Engineer: The target is the nitrogen fixation protein NifZ from Oceanospirillaceae: MHELLDDPMAGEPEGPLLRCYPALQKGDVVFAATTLVNDGSIPGVEQNQILAEPGTMGMLVNAGHLEEDPAQELLLVGFHLPDGQLVMVTCLPDEISPDAPETALAGS
The starting antibody Fv, numbered sequentially along each chain, is: VH: EVTLKESGPALVKPTQTLTLTCTFSGFSLDTEGMTFGWIRQPPGKALEWLANILGLDVKFYNPSLKNRLTISKDTSKNQVVLTMTNMDPVDTATYYCARIVVFVFTVWGQGTMVTVSS VL: DIQMTQSPSSLSASVGDRVTITCLASEDRPVLLAWYQQKPGKAPKLLIYATSKLQSGVPSRFSGSGSGTDYTLTISSLQPEDFATYYCQQVRRLPLTFGGGTKVEIK

Predicted starting complex, target first:
């Protein structure tokens, strides 16, 4: 996982939090677009344990970009595991969807 | 099953700071990953969300209450604490703590009535 | 902020009736709803989450549906223990907001 960089106190932001998803704000619900697994960086969660599957609901906690590539935006998303434990996952834009898939509405 | 119980003063004078403590028990989970919130309900009125604490230190507050609120969690004491400054009679309400899973309030405490009057 | 307009504010119905409660979201975008039941002097209890999913232990006579701005809670056959006030809550965006409530009285 790459380090998330943000600017939370540069004054009140006038533009969107994310250019890739300009309507998203902190505290918005988002959905996993792919299977996310623990690469070993989350304490108390087994390495390679599934953190989210496509359609799993999460909360956008923060946003940033790769330090070495400021054009590559990153999303910090909180997911609840089946036992109710919250995990924070740094996601790429294509790993996240701002819209509920039909399967999440029907069966997740 | 997680259970929750609110405690704190039943009567507060205007301008004073309210401190409410929610004690949680009956869990089989890692308490650092648990997420909680506070909700209030004035007598005969609808529910109003106050604050959430996600995990240890990710916090969100109702902006309508500006900088009056502080939420914290002490996992060593199994407690979530809400502080609300500059209390006013309009803040008279039943205050609930609740566990959050999948961004809904899945388990609620019984609530504690707080009256703000001279 | 997303406002939830809940209707009706109160209703009376007989045991066995089908009851429908409506919440309208102020934004024309999908919201995920939770529904809560609150009996007098008690804390709210979660009934429905993610618009249509039934919480464990909740009787199957309760169901939720909706999309866009229009969402409903249905009680297919009202029982005496269903006397309560019902609240919807949107979970799409902070601040979390509740509907004004619907008081269900059983005749």
């Amino acid at each position: 996982m790459h380090e998330l960089l943000d600017d939370p106190m540069a004054g009140e932001p006038e533009g969107p939090l994310l250019r890739c998803y300009p309507a998203l704000q902190k505290g918005d619900v988002v959905f996993a677009a792919t299977t996310l697994v623990n690469d070993g960086s989350i304490p108390g969660v087994e390495q390679n344990q599934i953190l989210a599957e496509p359609g799993t609901m999460g909360m956008l906690v923060n946003a940033g970009h790769l330090e070495e590539d400021p054009a590559q935006e990153l999303l910090l998303v909180g997911f609840h595991l089946p036992d109710g434990q919250l995990v924070m996952v740094t996601c790429l834009p294509d790993e996240i969807s701002p819209d509920a898939p039909e399967t999440a509405l029907a069966g997740s | 099953e997680v259970t929750l119980k609110e405690s704190g003063p039943a009567l507060v004078k205007p301008t004073q700071t309210l401190t409410l403590t929610c004690t949680f028990s009956g869990f089989s989970l890692d308490t650092e990953g648990m997420t909680f919130g506070w909700i209030r309900q004035p007598p005969g009125k609808a529910l109003e969300w106050l604050a959430n604490i996600l995990g240890l230190d990710v916090k969100f507050y109702n902006p309508s209450l500006k900088n009056r609120l502080t939420i914290s969690k002490d996992t060593s004491k199994n407690q979530v604490v809400l502080t609300m400054t500059n209390m006013d009679p309009v803040d008279t309400a039943t205050y609930y703590c609740a566990r959050i899973v999948v961004f809904v309030f899945t388990v609620w405490g019984q609530g504690t009535m707080v009256t703000v009057s001279s | 902020d997303i406002q939830m307009t809940q209707s009706p504010s109160s209703l009376s119905a007989s045991v066995g009736d089908r009851v429908t409660i409506t919440c309208l979201a102020s934004e024309d975008r999908p919201v995920l709803l939770a529904w809560y039941q609150q009996k007098p002097g008690k804390a709210p209890k979660l009934l429905i989450y993610a618009t249509s999913k039934l919480q464990s232990g909740v009787p199957s006579r309760f169901s939720g549906s909706g999309s866009g701005t229009d969402y409903t809670l249905t009680i297919s056959s009202l029982q005496p223990e269903d006397f309560a006030t019902y609240y919807c809550q949107q979970v799409r965006r902070l601040p979390l907001t509740f509907g004004g409530g619907t008081k269900v009285e059983i005749k």
How does it sit?

Analyst: Heavy-chain loops cover target M57, M59, H80 and L86, while light-chain loops meet the target's stretch from A23 to F31. The structures are modeled, and every binding effect is a prediction rather than a measurement.

Engineer: The first round pairs heavy-chain F103R with light-chain K53N. The phenylalanine rests on target M57, G58, M59 and H80; the lysine grazes S108. What happens?

Analyst: The pair is predicted to diminish binding sharply, with no reliable pose. Burying a charge among methionines is a plausible cause, though neither swap is isolated. The start remains the incumbent.

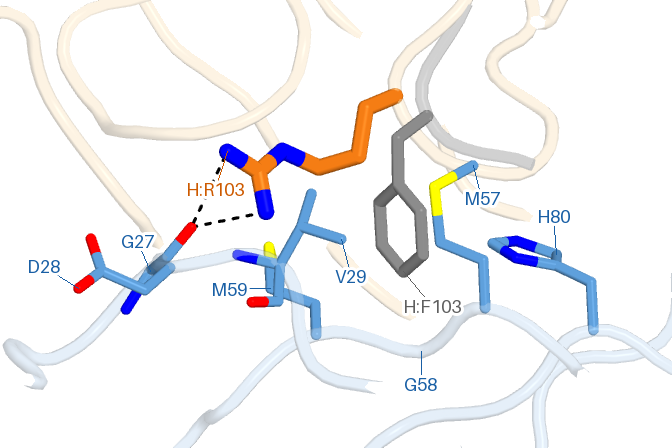
Heavy-chain F103R, old side chain gray and new orange, with target M57, M59 and H80 in blue. Dashes in these pictures mark polar contacts in a single prediction; the description keeps to bonds found in a majority of the models.

Engineer: What about heavy-chain G33Y and V101G? G33 shares a backbone hydrogen bond with target L86, and V101 contacts target G84.

Analyst: Predicted binding holds steady, so neither is kept. Tyrosine retains the bond and adds target Q85, perhaps offsetting the lost G84 contact and heavy-chain V102's lost bond to target H80.

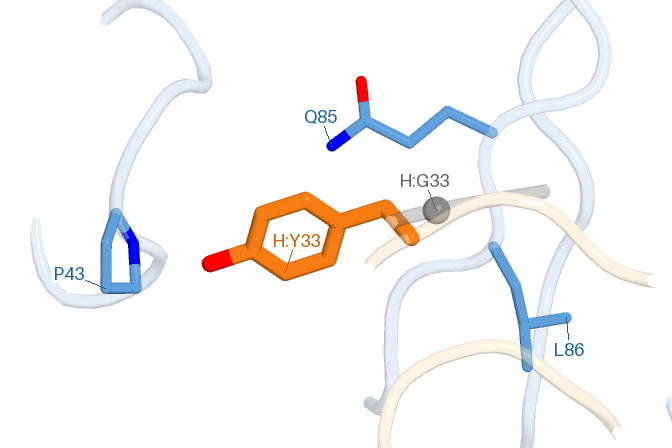
Heavy-chain G33Y beside target Q85 and L86.

Engineer: And heavy-chain L54D with light-chain R93G? The leucine touches target L86; the arginine salt-bridges target D28 and hydrogen-bonds A23's backbone.

Analyst: They are predicted to diminish binding greatly and are dropped. No dependable pose emerges, so lost hydrophobic packing and charge pairing are only possible explanations.

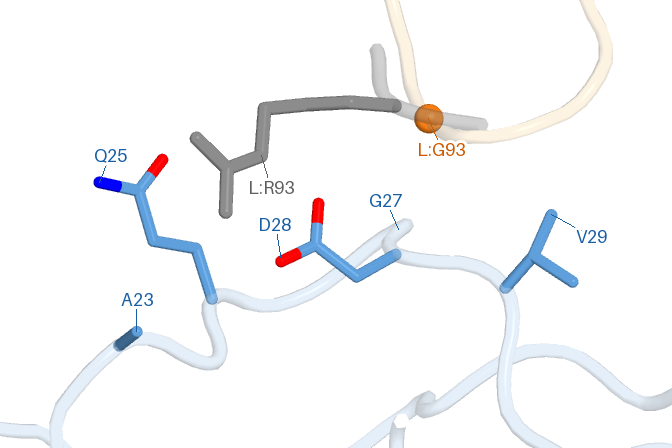
Light-chain R93G with target A23 and D28.

Engineer: Next are heavy-chain F103L, on the methionine patch, and light-chain L32Y, whose leucine contacts target F31 and M57.

Analyst: This pair is predicted to boost binding and becomes the incumbent. Tyrosine adds target V29 and A100, hydrogen-bonding the latter's backbone. Heavy-chain L103 keeps only target M59, while heavy-chain T35 gains a bond to target H80. The tyrosine's reach may outweigh the leucine's smaller footprint.

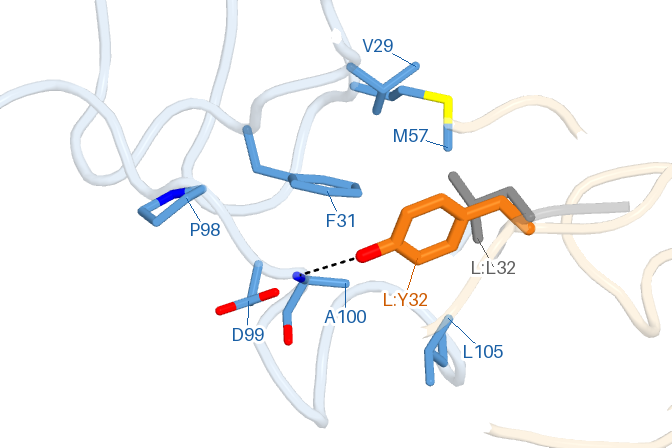
Light-chain L32Y among target V29, F31, M57 and A100.

Engineer: How about heavy-chain G33L with light-chain L33P? The glycine bonds to target L86; the light-chain leucine has no stable contact.

Analyst: Together they are predicted to boost binding, and both carry forward. The new leucine keeps the backbone bond and meets target Q85, while heavy-chain L29 spreads onto target G84 and Q85. Proline makes no lasting contact, but might help by shaping its loop.

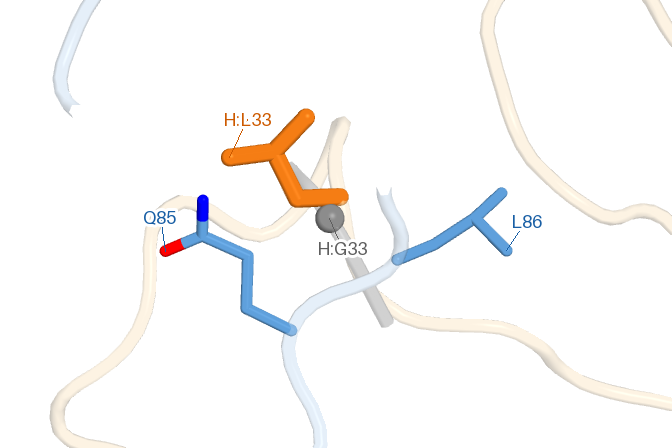
Heavy-chain G33L beside target Q85 and L86.

Engineer: Light-chain Y32Q and V91F? The tyrosine spans target V29, F31, M57 and A100; the valine brushes V29 and M57.

Analyst: The incumbent stays, as these are predicted to diminish binding. Phenylalanine settles against target V29 and M57, but glutamine keeps only F31. The added ring apparently cannot replace tyrosine's packing and hydrogen bond.

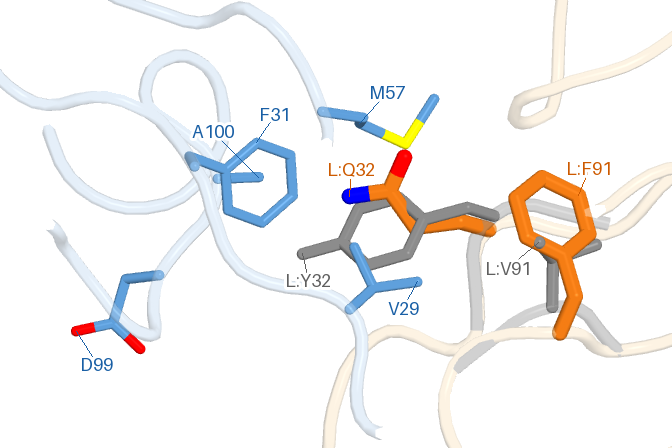
Light-chain Y32Q and V91F with target V29, F31 and M57.

Engineer: Consider heavy-chain L33Y and light-chain A50W. The leucine lies against target Q85; the alanine has no regular partner.

Analyst: Predicted binding barely moves, and neither is adopted. Tyrosine reproduces leucine's contacts and tryptophan reaches target M57, but heavy-chain T35 loses its bond to target H80, possibly canceling any gain.

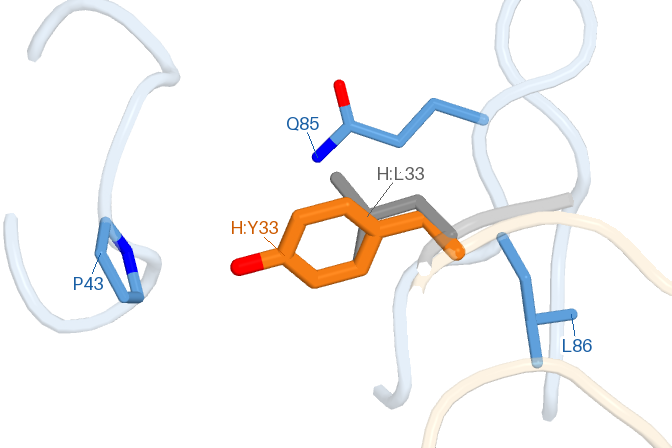
Heavy-chain L33Y near target P43, Q85 and L86.

Engineer: What of heavy-chain L29R and light-chain R93Q? The leucine covers target D83 through Q85; the arginine engages A23, Q25 and D28.

Analyst: These swaps are predicted to diminish binding and are discarded. The new arginine salt-bridges target D83 but gives up the packing, and glutamine only skims G27 and D28. Light-chain R29 also loses its bridge to target D99. The new charge pair seems insufficient compensation.

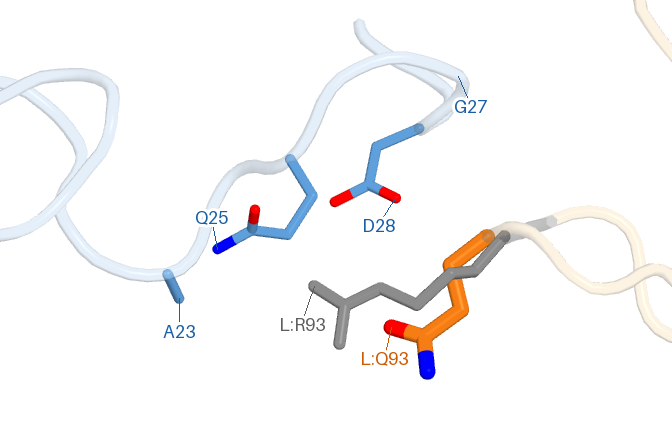
Light-chain R93Q with target A23, Q25 and D28.

Engineer: Heavy-chain L33Y returns, at target Q85, with heavy-chain V102G. That valine touches target M57, G58 and H80.

Analyst: Binding is predicted to stay level, leaving the incumbent in place. Tyrosine again matches leucine. Glycine sheds the packing but retains a backbone bond to target H80, suggesting the backbone matters more here.

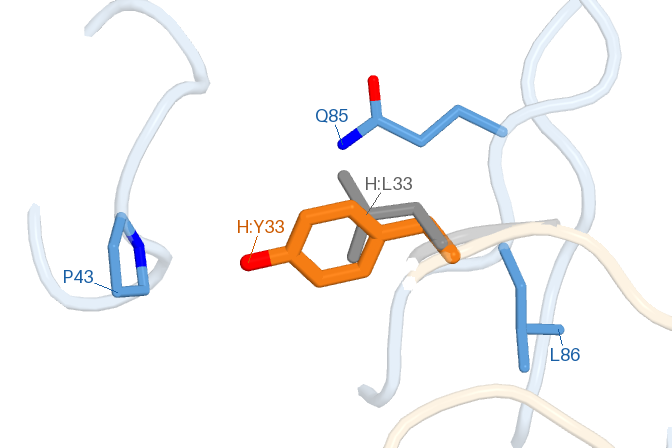
Heavy-chain L33Y alongside target Q85 and L86.

Engineer: Now heavy-chain L33N and F60I, plus light-chain A50D. The leucine meets target Q85, the phenylalanine K26 and M59, and the alanine nothing consistently.

Analyst: No real change is predicted, so none stays. Asparagine hydrogen-bonds target Q85 and keeps the L86 bond, isoleucine holds M59, and aspartate grazes M57. Heavy-chain position 33 probably tolerates variety because its backbone supplies the recurring bond.

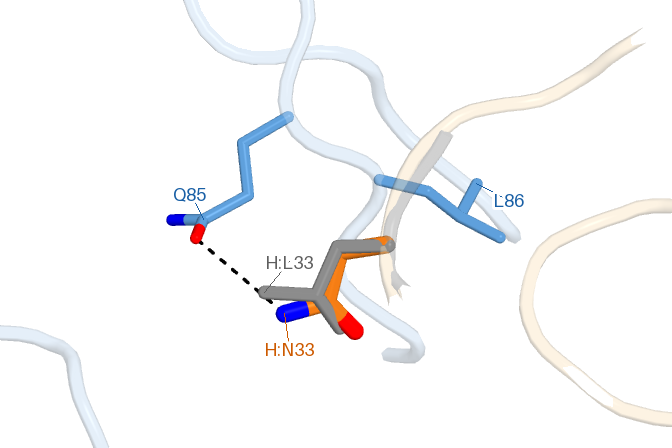
Heavy-chain L33N beside target Q85 and L86.

Engineer: And heavy-chain L54Y and R99Y with light-chain L94S? The old residues contact, respectively, target M59 and L86, D83's backbone, and G27.

Analyst: The prediction is a tie, and the incumbent stands. Heavy-chain Y54 adds target H80, while the other two positions keep only glancing contacts. Gains and losses may balance.

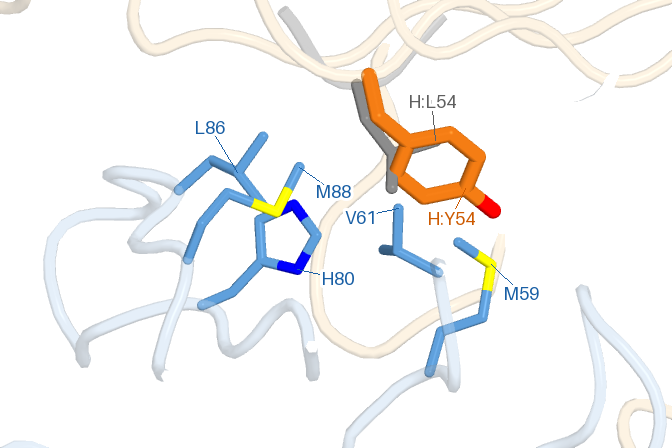
Heavy-chain L54Y among target M59, H80 and L86.

Engineer: What follows from light-chain Y32P and R93K? The tyrosine occupies the patch around target F31, and the arginine pairs with D28.

Analyst: They are predicted to diminish binding severely and are rejected. Proline leaves the patch; lysine touches target D28 without the salt bridge or the A23 bond. Losing both sets of interactions likely explains the drop, despite the preserved charge.

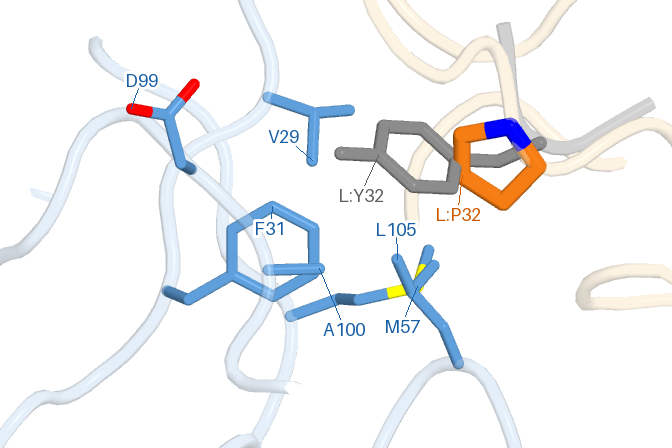
Light-chain Y32P with target V29, F31, M57 and A100.

Engineer: Heavy-chain T35I and V101H? The threonine hydrogen-bonds target H80, and the valine leans on it.

Analyst: Predicted binding is much the same, so neither is retained. Both new side chains contact target H80, and isoleucine adds L86. That packing may only repay the lost hydrogen bond and losses elsewhere.

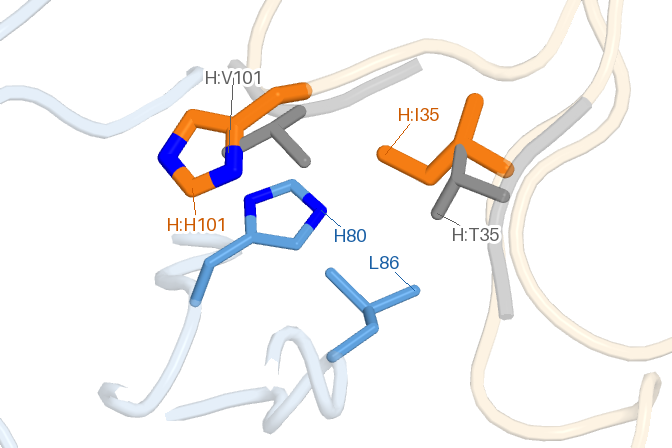
Heavy-chain T35I and V101H with target H80 and L86.

Engineer: Take light-chain Y32M, A50S and R92I. The tyrosine reaches from target V29 to A100, the alanine lacks a partner, and the arginine's backbone bonds to V29.

Analyst: This round is predicted to diminish binding, so the incumbent holds. Methionine keeps target F31 and M57 but loses V29 and A100. Serine brushes M57, and isoleucine preserves the V29 bond and adds packing, leaving the missing ring as the likeliest cause.

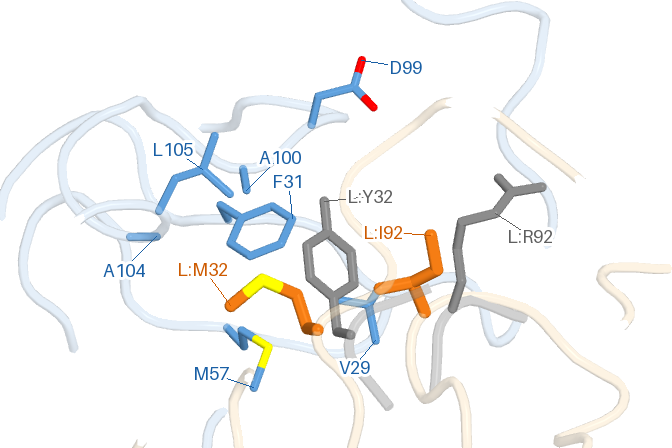
Light-chain Y32M and R92I near target V29, F31 and M57.

Engineer: What about heavy-chain T35V and L103W with light-chain L96W? The threonine bonds to target H80, heavy-chain L103 touches target M59, and light-chain L96 has no persistent contact.

Analyst: The trio is predicted to boost binding and becomes the incumbent. Heavy-chain W103 covers target M57, G58, M59, G78, H80 and L86. Valine meets target L86, and light-chain W96 meets target M59. Backbone bonds also appear from heavy-chain I100 to target H80 and from light-chain L94 to target G27. Large rings plausibly fill this mostly nonpolar surface better, though no swap earns sole credit.

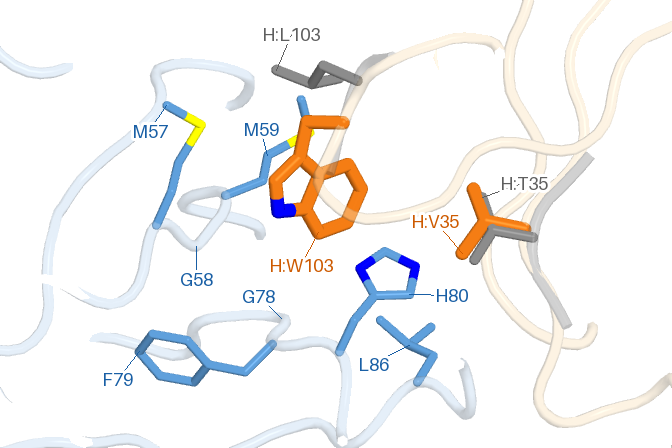
Heavy-chain L103W and T35V with target M57, M59, H80 and L86.

Engineer: And heavy-chain V102I with light-chain Y32W and R93S? The valine bonds to target H80, the tyrosine covers the F31 patch, and the arginine bridges to D28.

Analyst: Binding is predicted to be about unchanged, and none is kept. Isoleucine retains the backbone bond, and tryptophan covers target V29, F31 and M57 without A100. Serine loses the salt bridge, so that bridge appears dispensable here; the contacts do not explain why.

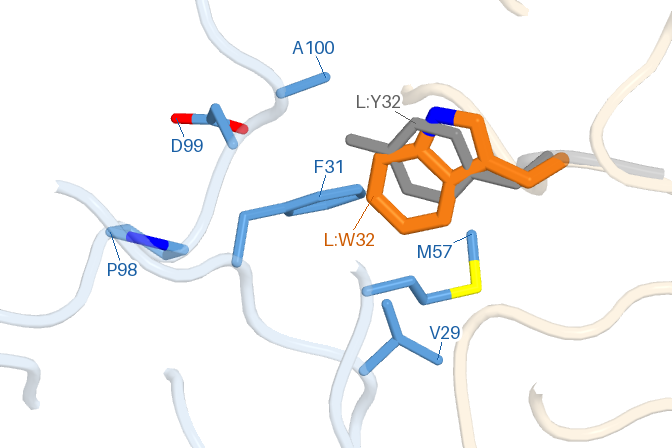
Light-chain Y32W among target V29, F31 and M57.

Engineer: Which design is best overall?

Analyst: The one carrying heavy-chain G33L, T35V and F103W with light-chain L32Y, L33P and L96W. Together these are predicted to boost binding greatly over the start, with a confidently modeled interface: VH: EVTLKESGPALVKPTQTLTLTCTFSGFSLDTELMVFGWIRQPPGKALEWLANILGLDVKFYNPSLKNRLTISKDTSKNQVVLTMTNMDPVDTATYYCARIVVWVFTVWGQGTMVTVSS VL: DIQMTQSPSSLSASVGDRVTITCLASEDRPVYPAWYQQKPGKAPKLLIYATSKLQSGVPSRFSGSGSGTDYTLTISSLQPEDFATYYCQQVRRLPWTFGGGTKVEIK

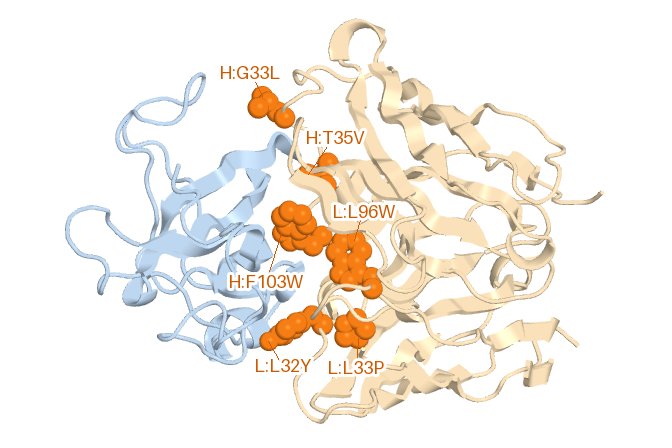
The final complex, target pale blue and binder pale orange, with changed side chains as orange spheres.

Engineer: What does this target want from a binder?

Analyst: The predictions favor packing on two patches. Around target M59, H80 and L86, they favor a hydrophobic residue at heavy-chain 103, best as tryptophan accompanied by heavy-chain V35 and light-chain W96. Over target V29, F31 and M57, they favor an aromatic at light-chain 32, where tyrosine also bonds to target A100.

Backbone bonds from heavy-chain 33 and 102 and light-chain 92 persist across side chains, and those heavy-chain positions seem tolerant. Arginine at light-chain 93 is a sensible partner for target D28, though not always needed. With the caution that these swaps come in combinations, the predictions argue against charge at heavy-chain 29, 54 or 103, and against giving up the ring at light-chain 32.